# Reading a minibinder interface with a DUF2089 protein

The starting design is a helical minibinder of 64 residues that rests its first and third helices against a DUF2089 domain-containing protein from Bacillota.

Target sequence: MNKDEIPAWILSLDNEDIEFIRKFVLSSGSLKQIAKGYGVSYPTVRIRLDRIIQKIEMNVDLEKEPLISYVKQLAIENRINLDDAKNIIEKYKSERMNNNE

Starting binder: SSSPEIRAFIRLLGEVFVRLAAEEALSSPDPERYRRYARELREAIERGDTKRILEVSAEFLKSQ

Predicted starting complex, target first:
Amino acid sequence: MNKDEIPAWILSLDNEDIEFIRKFVLSSGSLKQIAKGYGVSYPTVRIRLDRIIQKIEMNVDLEKEPLISYVKQLAIENRINLDDAKNIIEKYKSERMNNNE
Amino acid sequence: SSSPEIRAFIRLLGEVFVRLAAEEALSSPDPERYRRYARELREAIERGDTKRILEVSAEFLKSQ
């Protein structure tokens, strides 16, 4: 694990999403307080939170990709080297990030 | 009494704040303050105490 690596789910969030999360933490999770601060209805804030959660879940679920799981399983079974498995996974992730520009 | 999805979200936020607090401890003139934030967050995540996760995370943000 690289100490400077930023989780993919954080990278999927834009600045407005990050500011929303900041407000969510500072309000102790009170969507009512957030709605009042933005001057919008509670359902509007809930929809926005749900969209942020969906972005996060999609990117967390990418770590559960069948290909990545298969490569890890091969390494666990000693059918490929652990270092090679790590390199294959990193190259795959890097190529997907470039294709999603 | 938040939904399961929101509770899972708060746990993920807690994991981010543990990392941020640990990183701040490495660069801060008061590293023990930030080590305490990280420790308290880890303990709250372990217990599933989502209210405490938010409380400590808010304290960390305000300390910035």

On helix 1, binder F9 sits among target I21, F24, L49, I53 and I56, with binder I6, I10, L13 and F17 extending the nonpolar face. Binder V16 meets target W9 and I10, while binder R19 hydrogen-bonds to the backbone of target E5. From helix 3, binder L54, A58, L61 and K62 together cover target F24, V25, L26 and S28.

Every structure and effect on binding here comes from computation, not experiment. Each variant is compared with the parent sequence, meaning the best design so far, and all substitutions are in the binder.

## 1. I6V + L54H

The I6V + L54H variant is predicted to bind far less strongly than the starting design. Binder I6 originally touches target L49, and binder L54 lies against target F24, V25 and S28. Shortening one and making the other polar may weaken nonpolar packing, but the variant cannot be placed reliably.

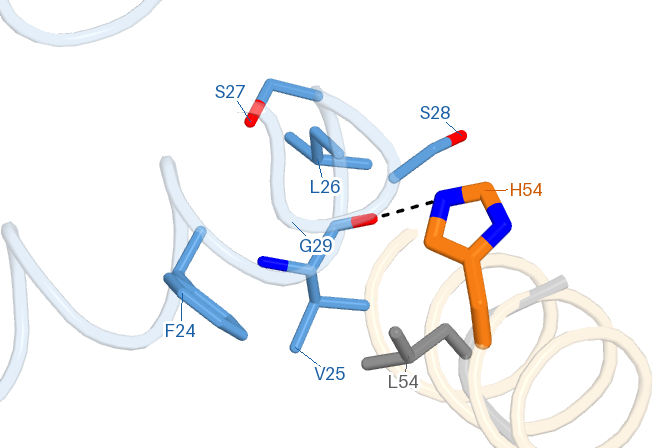
L54H near target F24, V25 and S28, with the old side chain gray, the new one orange and target residues blue. Each close-up shows one of several predicted models, with close polar atoms joined by dashes; only those that persist from model to model count as bonds in the text.

## 2. I6E + K62A

I6E + K62A is predicted to hurt binding severely, so the parent sequence stays. The substitutions put a charge beside target L49 and remove the long side chain resting on target L26. No dependable bound arrangement emerges, and either could be responsible.

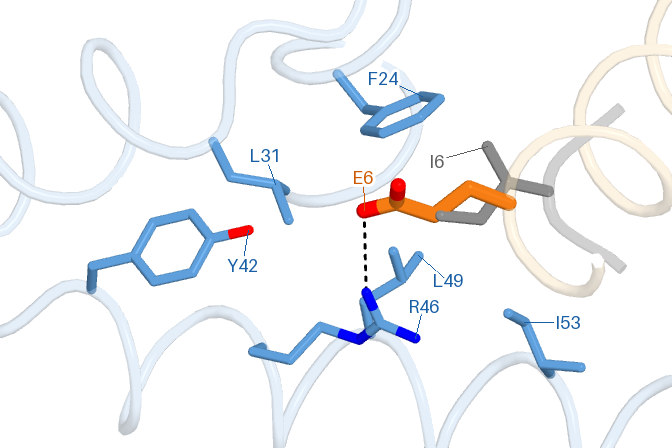
I6E with target F24, R46, L49 and I53 among its neighbours.

## 3. I6E + V16M

Versus the parent sequence, I6E + V16M is expected to be the stronger binder, and both substitutions are carried forward. Binder E6 trades packing against target L49 for a salt bridge with target R46. Binder M16 keeps valine's partners, target W9 and I10, and binder L12 gains contact with that tryptophan. Glutamate is therefore tolerable at position 6, suggesting that K62A caused the previous loss or that methionine compensates here.

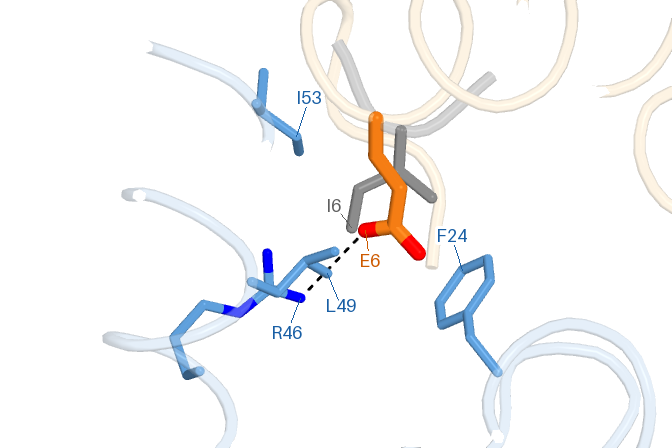
I6E beside target R46, with F24, L49 and I53.

## 4. A22Q + K62R

The A22Q + K62R variant is predicted to bind more strongly and becomes the parent sequence. Binder R62 keeps lysine's packing against target L26 and adds a hydrogen bond to its backbone. Neither residue at binder position 22 makes a lasting contact in these structures. Arginine, a good donor to backbone carbonyls, offers the more visible explanation, although its effect is not isolated.

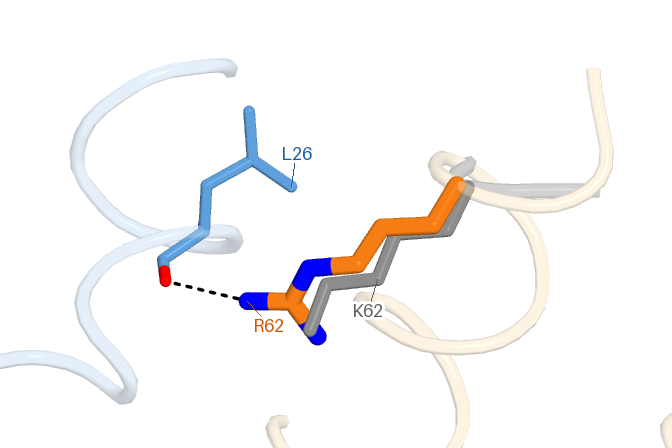
K62R next to target L26.

## 5. F9S + A58S

F9S + A58S is expected to harm binding greatly and is dropped. Serine is too small and polar to fill the hydrophobic pocket that holds binder F9, and a second serine replaces binder A58 against target V25 and L26. Lost nonpolar packing is a plausible cause, though the variant's placement is uncertain.

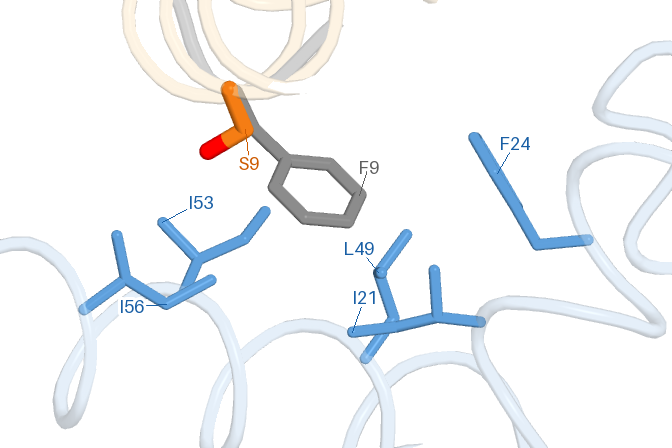
F9S among target I21, F24, L49, I53 and I56, with the variant superimposed on the earlier design's pose.

## 6. F9M + L20S

Compared with the parent sequence, F9M + L20S is modelled as much the weaker binder and is discarded. Methionine is nonpolar but lacks the broad, rigid ring of binder F9, while L20S removes a leucine touching target M1. Without a trustworthy complex, the two effects cannot be separated.

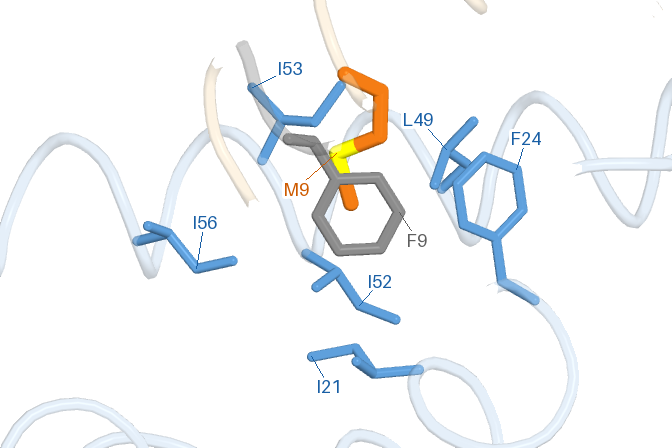
F9M surrounded by target I21, F24, L49, I52, I53 and I56.

## 7. F9M + A58M

The F9M + A58M variant is predicted to bind far less strongly and is also discarded. Its position on the target is unresolved, though a long side chain at binder position 58 might crowd target V25 and L26. Every variant lacking F9 fares badly, which suggests that the ring matters, but each carries a second substitution.

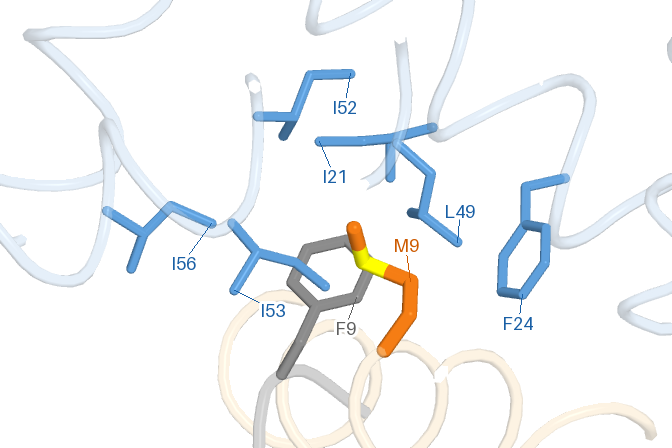
F9M in the pocket lined by target I21, F24, L49, I52, I53 and I56.

## 8. L12Y + R19A

L12Y + R19A is computed to help binding, and both substitutions join the parent sequence. Where binder L12 reached only target W9, Y12 also lies against target I56, E57 and V60 and hydrogen-bonds to E57. Tyrosine suits this mixed surface, offering a ring to the nonpolar residues and a hydroxyl to the acidic one.

Binder A19 gives up the hydrogen bond to the target E5 backbone and touches target I6. Binder F9 also gains target I52, and binder L61 gains target R22. The benefit may come from either substitution or both.

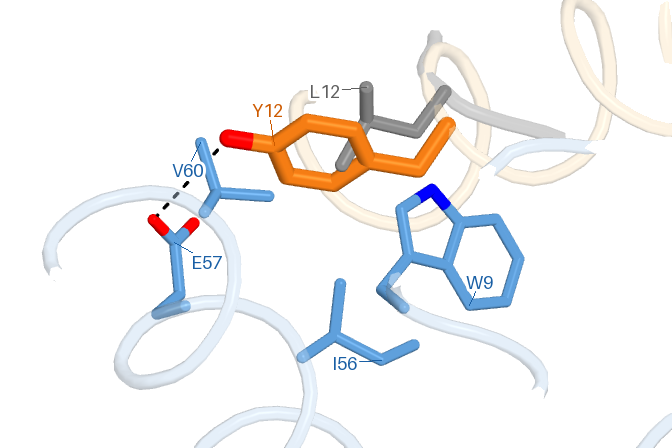
L12Y with target W9, I56, E57 and V60.

## 9. Y12I + M16V

Against the new parent sequence, Y12I + M16V is expected to be a far weaker binder and is set aside. Both shorter, branched side chains touch only target W9. Binder position 12 loses target I56, E57 and V60, hydrogen bond included, and position 16 loses target P7 and I10. Reach appears to matter here, beyond simply being hydrophobic.

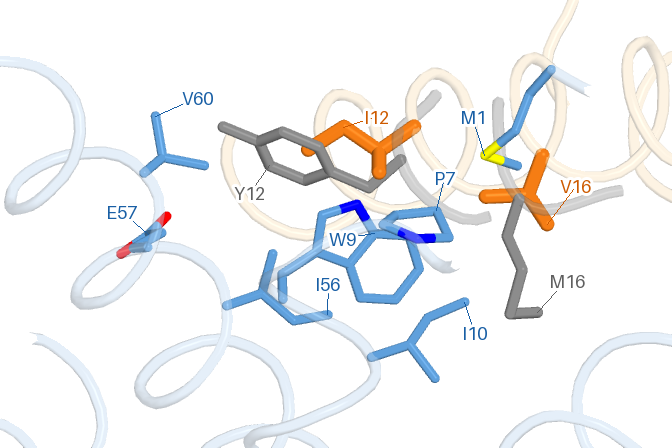
Y12I and M16V near target P7, W9, I10, I56, E57 and V60.

## 10. A8L + L54F

The A8L + L54F variant is computed to bind much less strongly and is not kept. Binder L8 rests on target E57, which alanine only grazed, while binder Y12 loses its packing there. Binder F54 adds target G29 to leucine's contacts. The new leucine may compete with the tyrosine, or the new ring may fit poorly despite touching more residues.

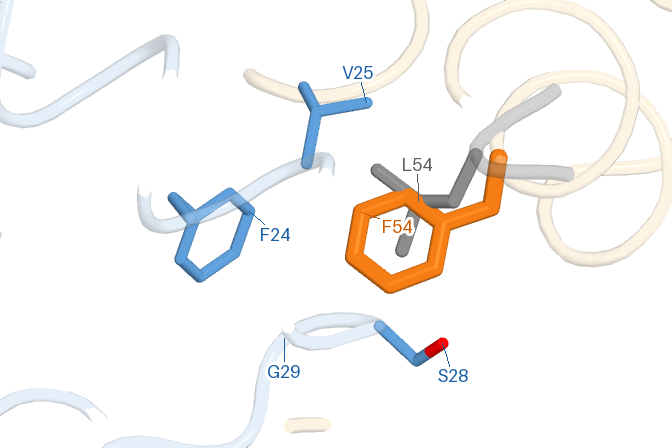
L54F against target F24, V25, S28 and G29.

## 11. M16V + Q22A

M16V + Q22A is predicted to hurt binding badly, leaving the parent sequence in place. Binder V16 still meets target P7, W9 and I10, but A22 loses the contact that Q22 now makes with target D4. Binder Y12, A19 and L61 also lose some packing, so the shorter side chains may loosen the wider fit.

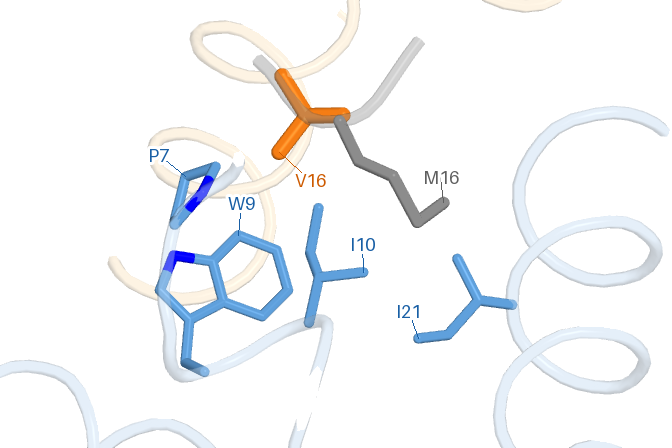
M16V beside target P7, W9, I10 and I21.

## 12. E5Y + A58V

Versus the parent sequence, E5Y + A58V is modelled as the weaker binder and is dropped. Binder Y5 settles against target I53, which glutamate scarcely reached, and binder V58 touches target V25 as alanine did. Binder L61 loses target R22, but the contacts otherwise do little to explain the result.

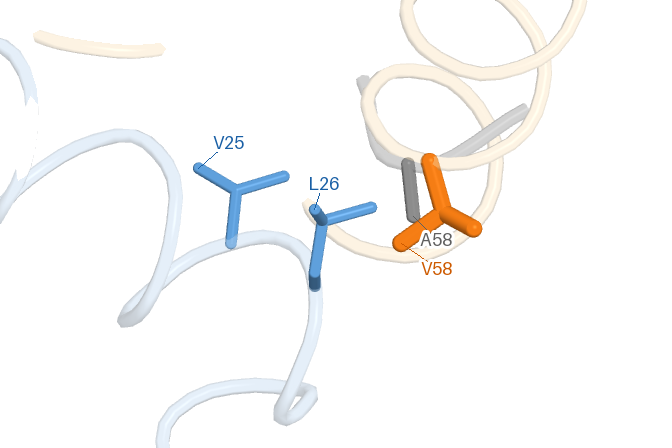
A58V next to target V25 and L26.

## 13. L13Y + L20F

The L13Y + L20F variant is predicted to bind far less strongly and is not adopted. Binder Y13 adds target V25 to leucine's partners, I21 and F24. However, binder F20 loses leucine's contact with target I6, and binder M16 loses target P7. The larger rings may displace this end of the target, and tyrosine's hydroxyl may be costly to bury.

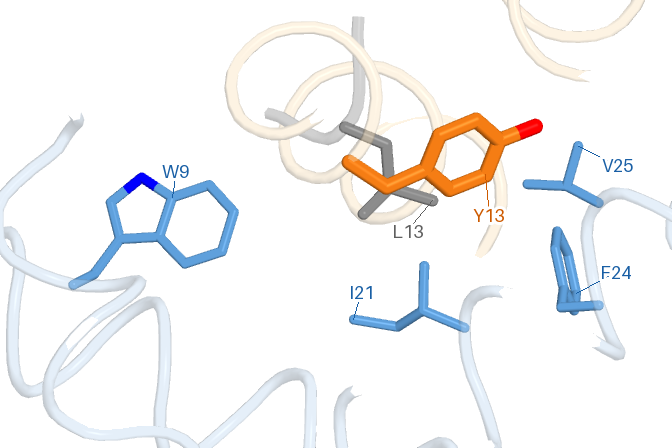
L13Y among target W9, I21, F24 and V25.

## 14. Y12E + A58F

Y12E + A58F is expected to weaken binding sharply, so neither substitution is kept. No reliable complex is obtained. Glutamate would remove the ring from target W9, I56 and V60 and bring a like charge toward target E57, while phenylalanine could crowd target V25.

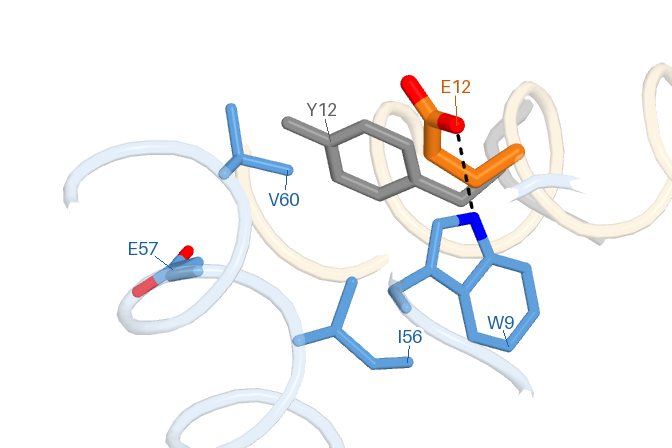
Y12E with target W9, I56, E57 and V60.

## 15. E5L + A19N

Relative to the parent sequence, E5L + A19N is predicted to be a much weaker binder and is discarded. Binder position 5 moves from grazing target I53 to resting on target E57. Binder N19 loses alanine's contact with target I6 and only brushes target E5 and P7. Binder F9 and L61 lose some packing, and binder E23 approaches target E5, where repulsion may add to the cost.

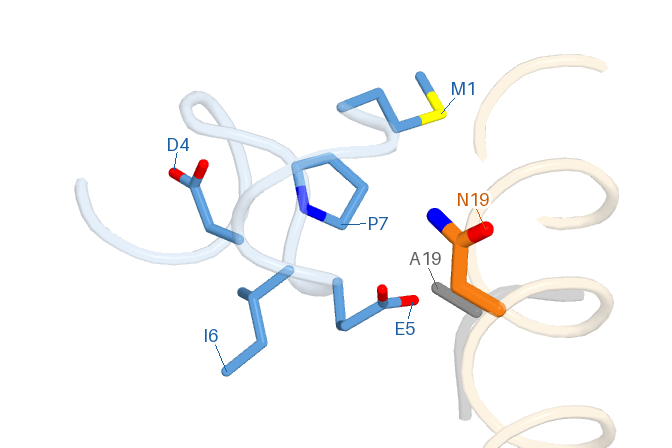
A19N near target D4, E5, I6 and P7.

## 16. E15Y + Q22K

The E15Y + Q22K variant is expected to bind about as strongly as the parent sequence, which is retained. Binder Y15 reaches target K3, where glutamate had no stable partner, and binder K22 adds a salt bridge to the existing contact with target D4. Such pairs may gain little because charged groups already interact well with water.

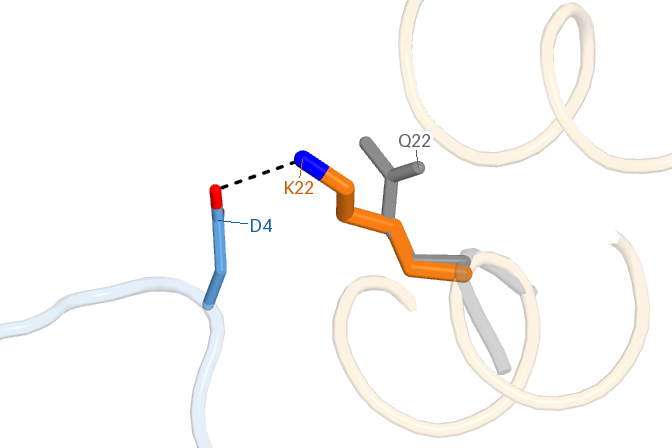
Q22K beside target D4.

## 17. Q22L + R62S

Q22L + R62S is computed to hurt binding and is not carried forward. Binder position 22 leaves target D4 for K72 and I76, suggesting a changed arrangement. Binder S62 only skims target L26, which arginine lay against, and binder Y12 loses packing with target E57. Any of these shifts could contribute.

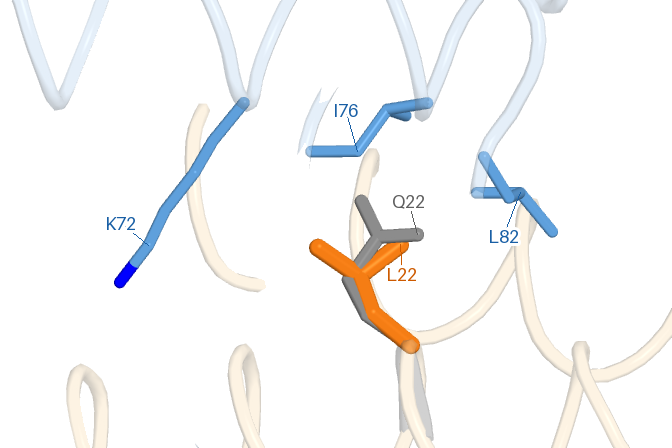
Q22L near target K72, I76 and L82, with the old binder superimposed on the new pose.

## What this target wants from a binder

The best design is variant 8, which carries I6E + L12Y + V16M + R19A + A22Q + K62R and is predicted to bind far better than the start.

Final binder: SSSPEERAFIRYLGEMFVALAQEEALSSPDPERYRRYARELREAIERGDTKRILEVSAEFLRSQ

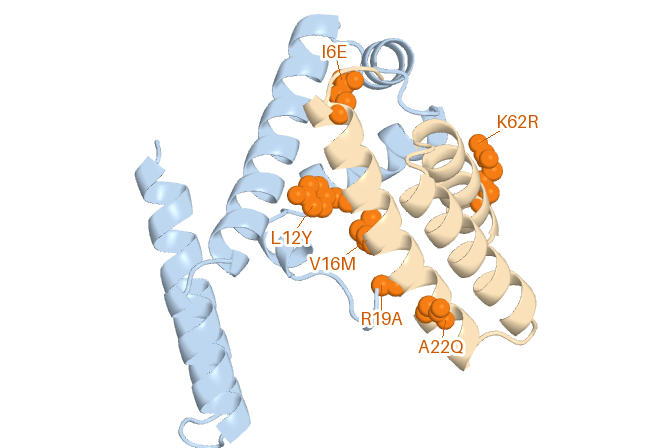
The final complex, with the target pale blue, the binder pale orange and side chains that differ from the start as orange spheres.

The predictions favor a hydrophobic center, with phenylalanine at binder position 9 filling the pocket of target I21, F24, L49, I52, I53 and I56. Binder I10, L13, F17, L54, A58 and L61 cover the adjoining surface around target F24 and V25. Beside target W9, the favored pair is tyrosine at binder position 12, which also hydrogen-bonds to target E57, and a long, flexible methionine at 16.

At the rim, the favored design pairs binder E6 with target R46, binder Q22 and R42 with target D4, nonpolar binder A19 and L20 with target I6, and the long binder R62 with target L26.

The predictions discourage replacing binder F9 or Y12, shortening positions 16 or 62, enlarging 13 or 58, and placing polar or aromatic residues at 20 or 54. Because substitutions come in pairs, these preferences remain inferences. An added contact is best judged together with what its neighbours lose.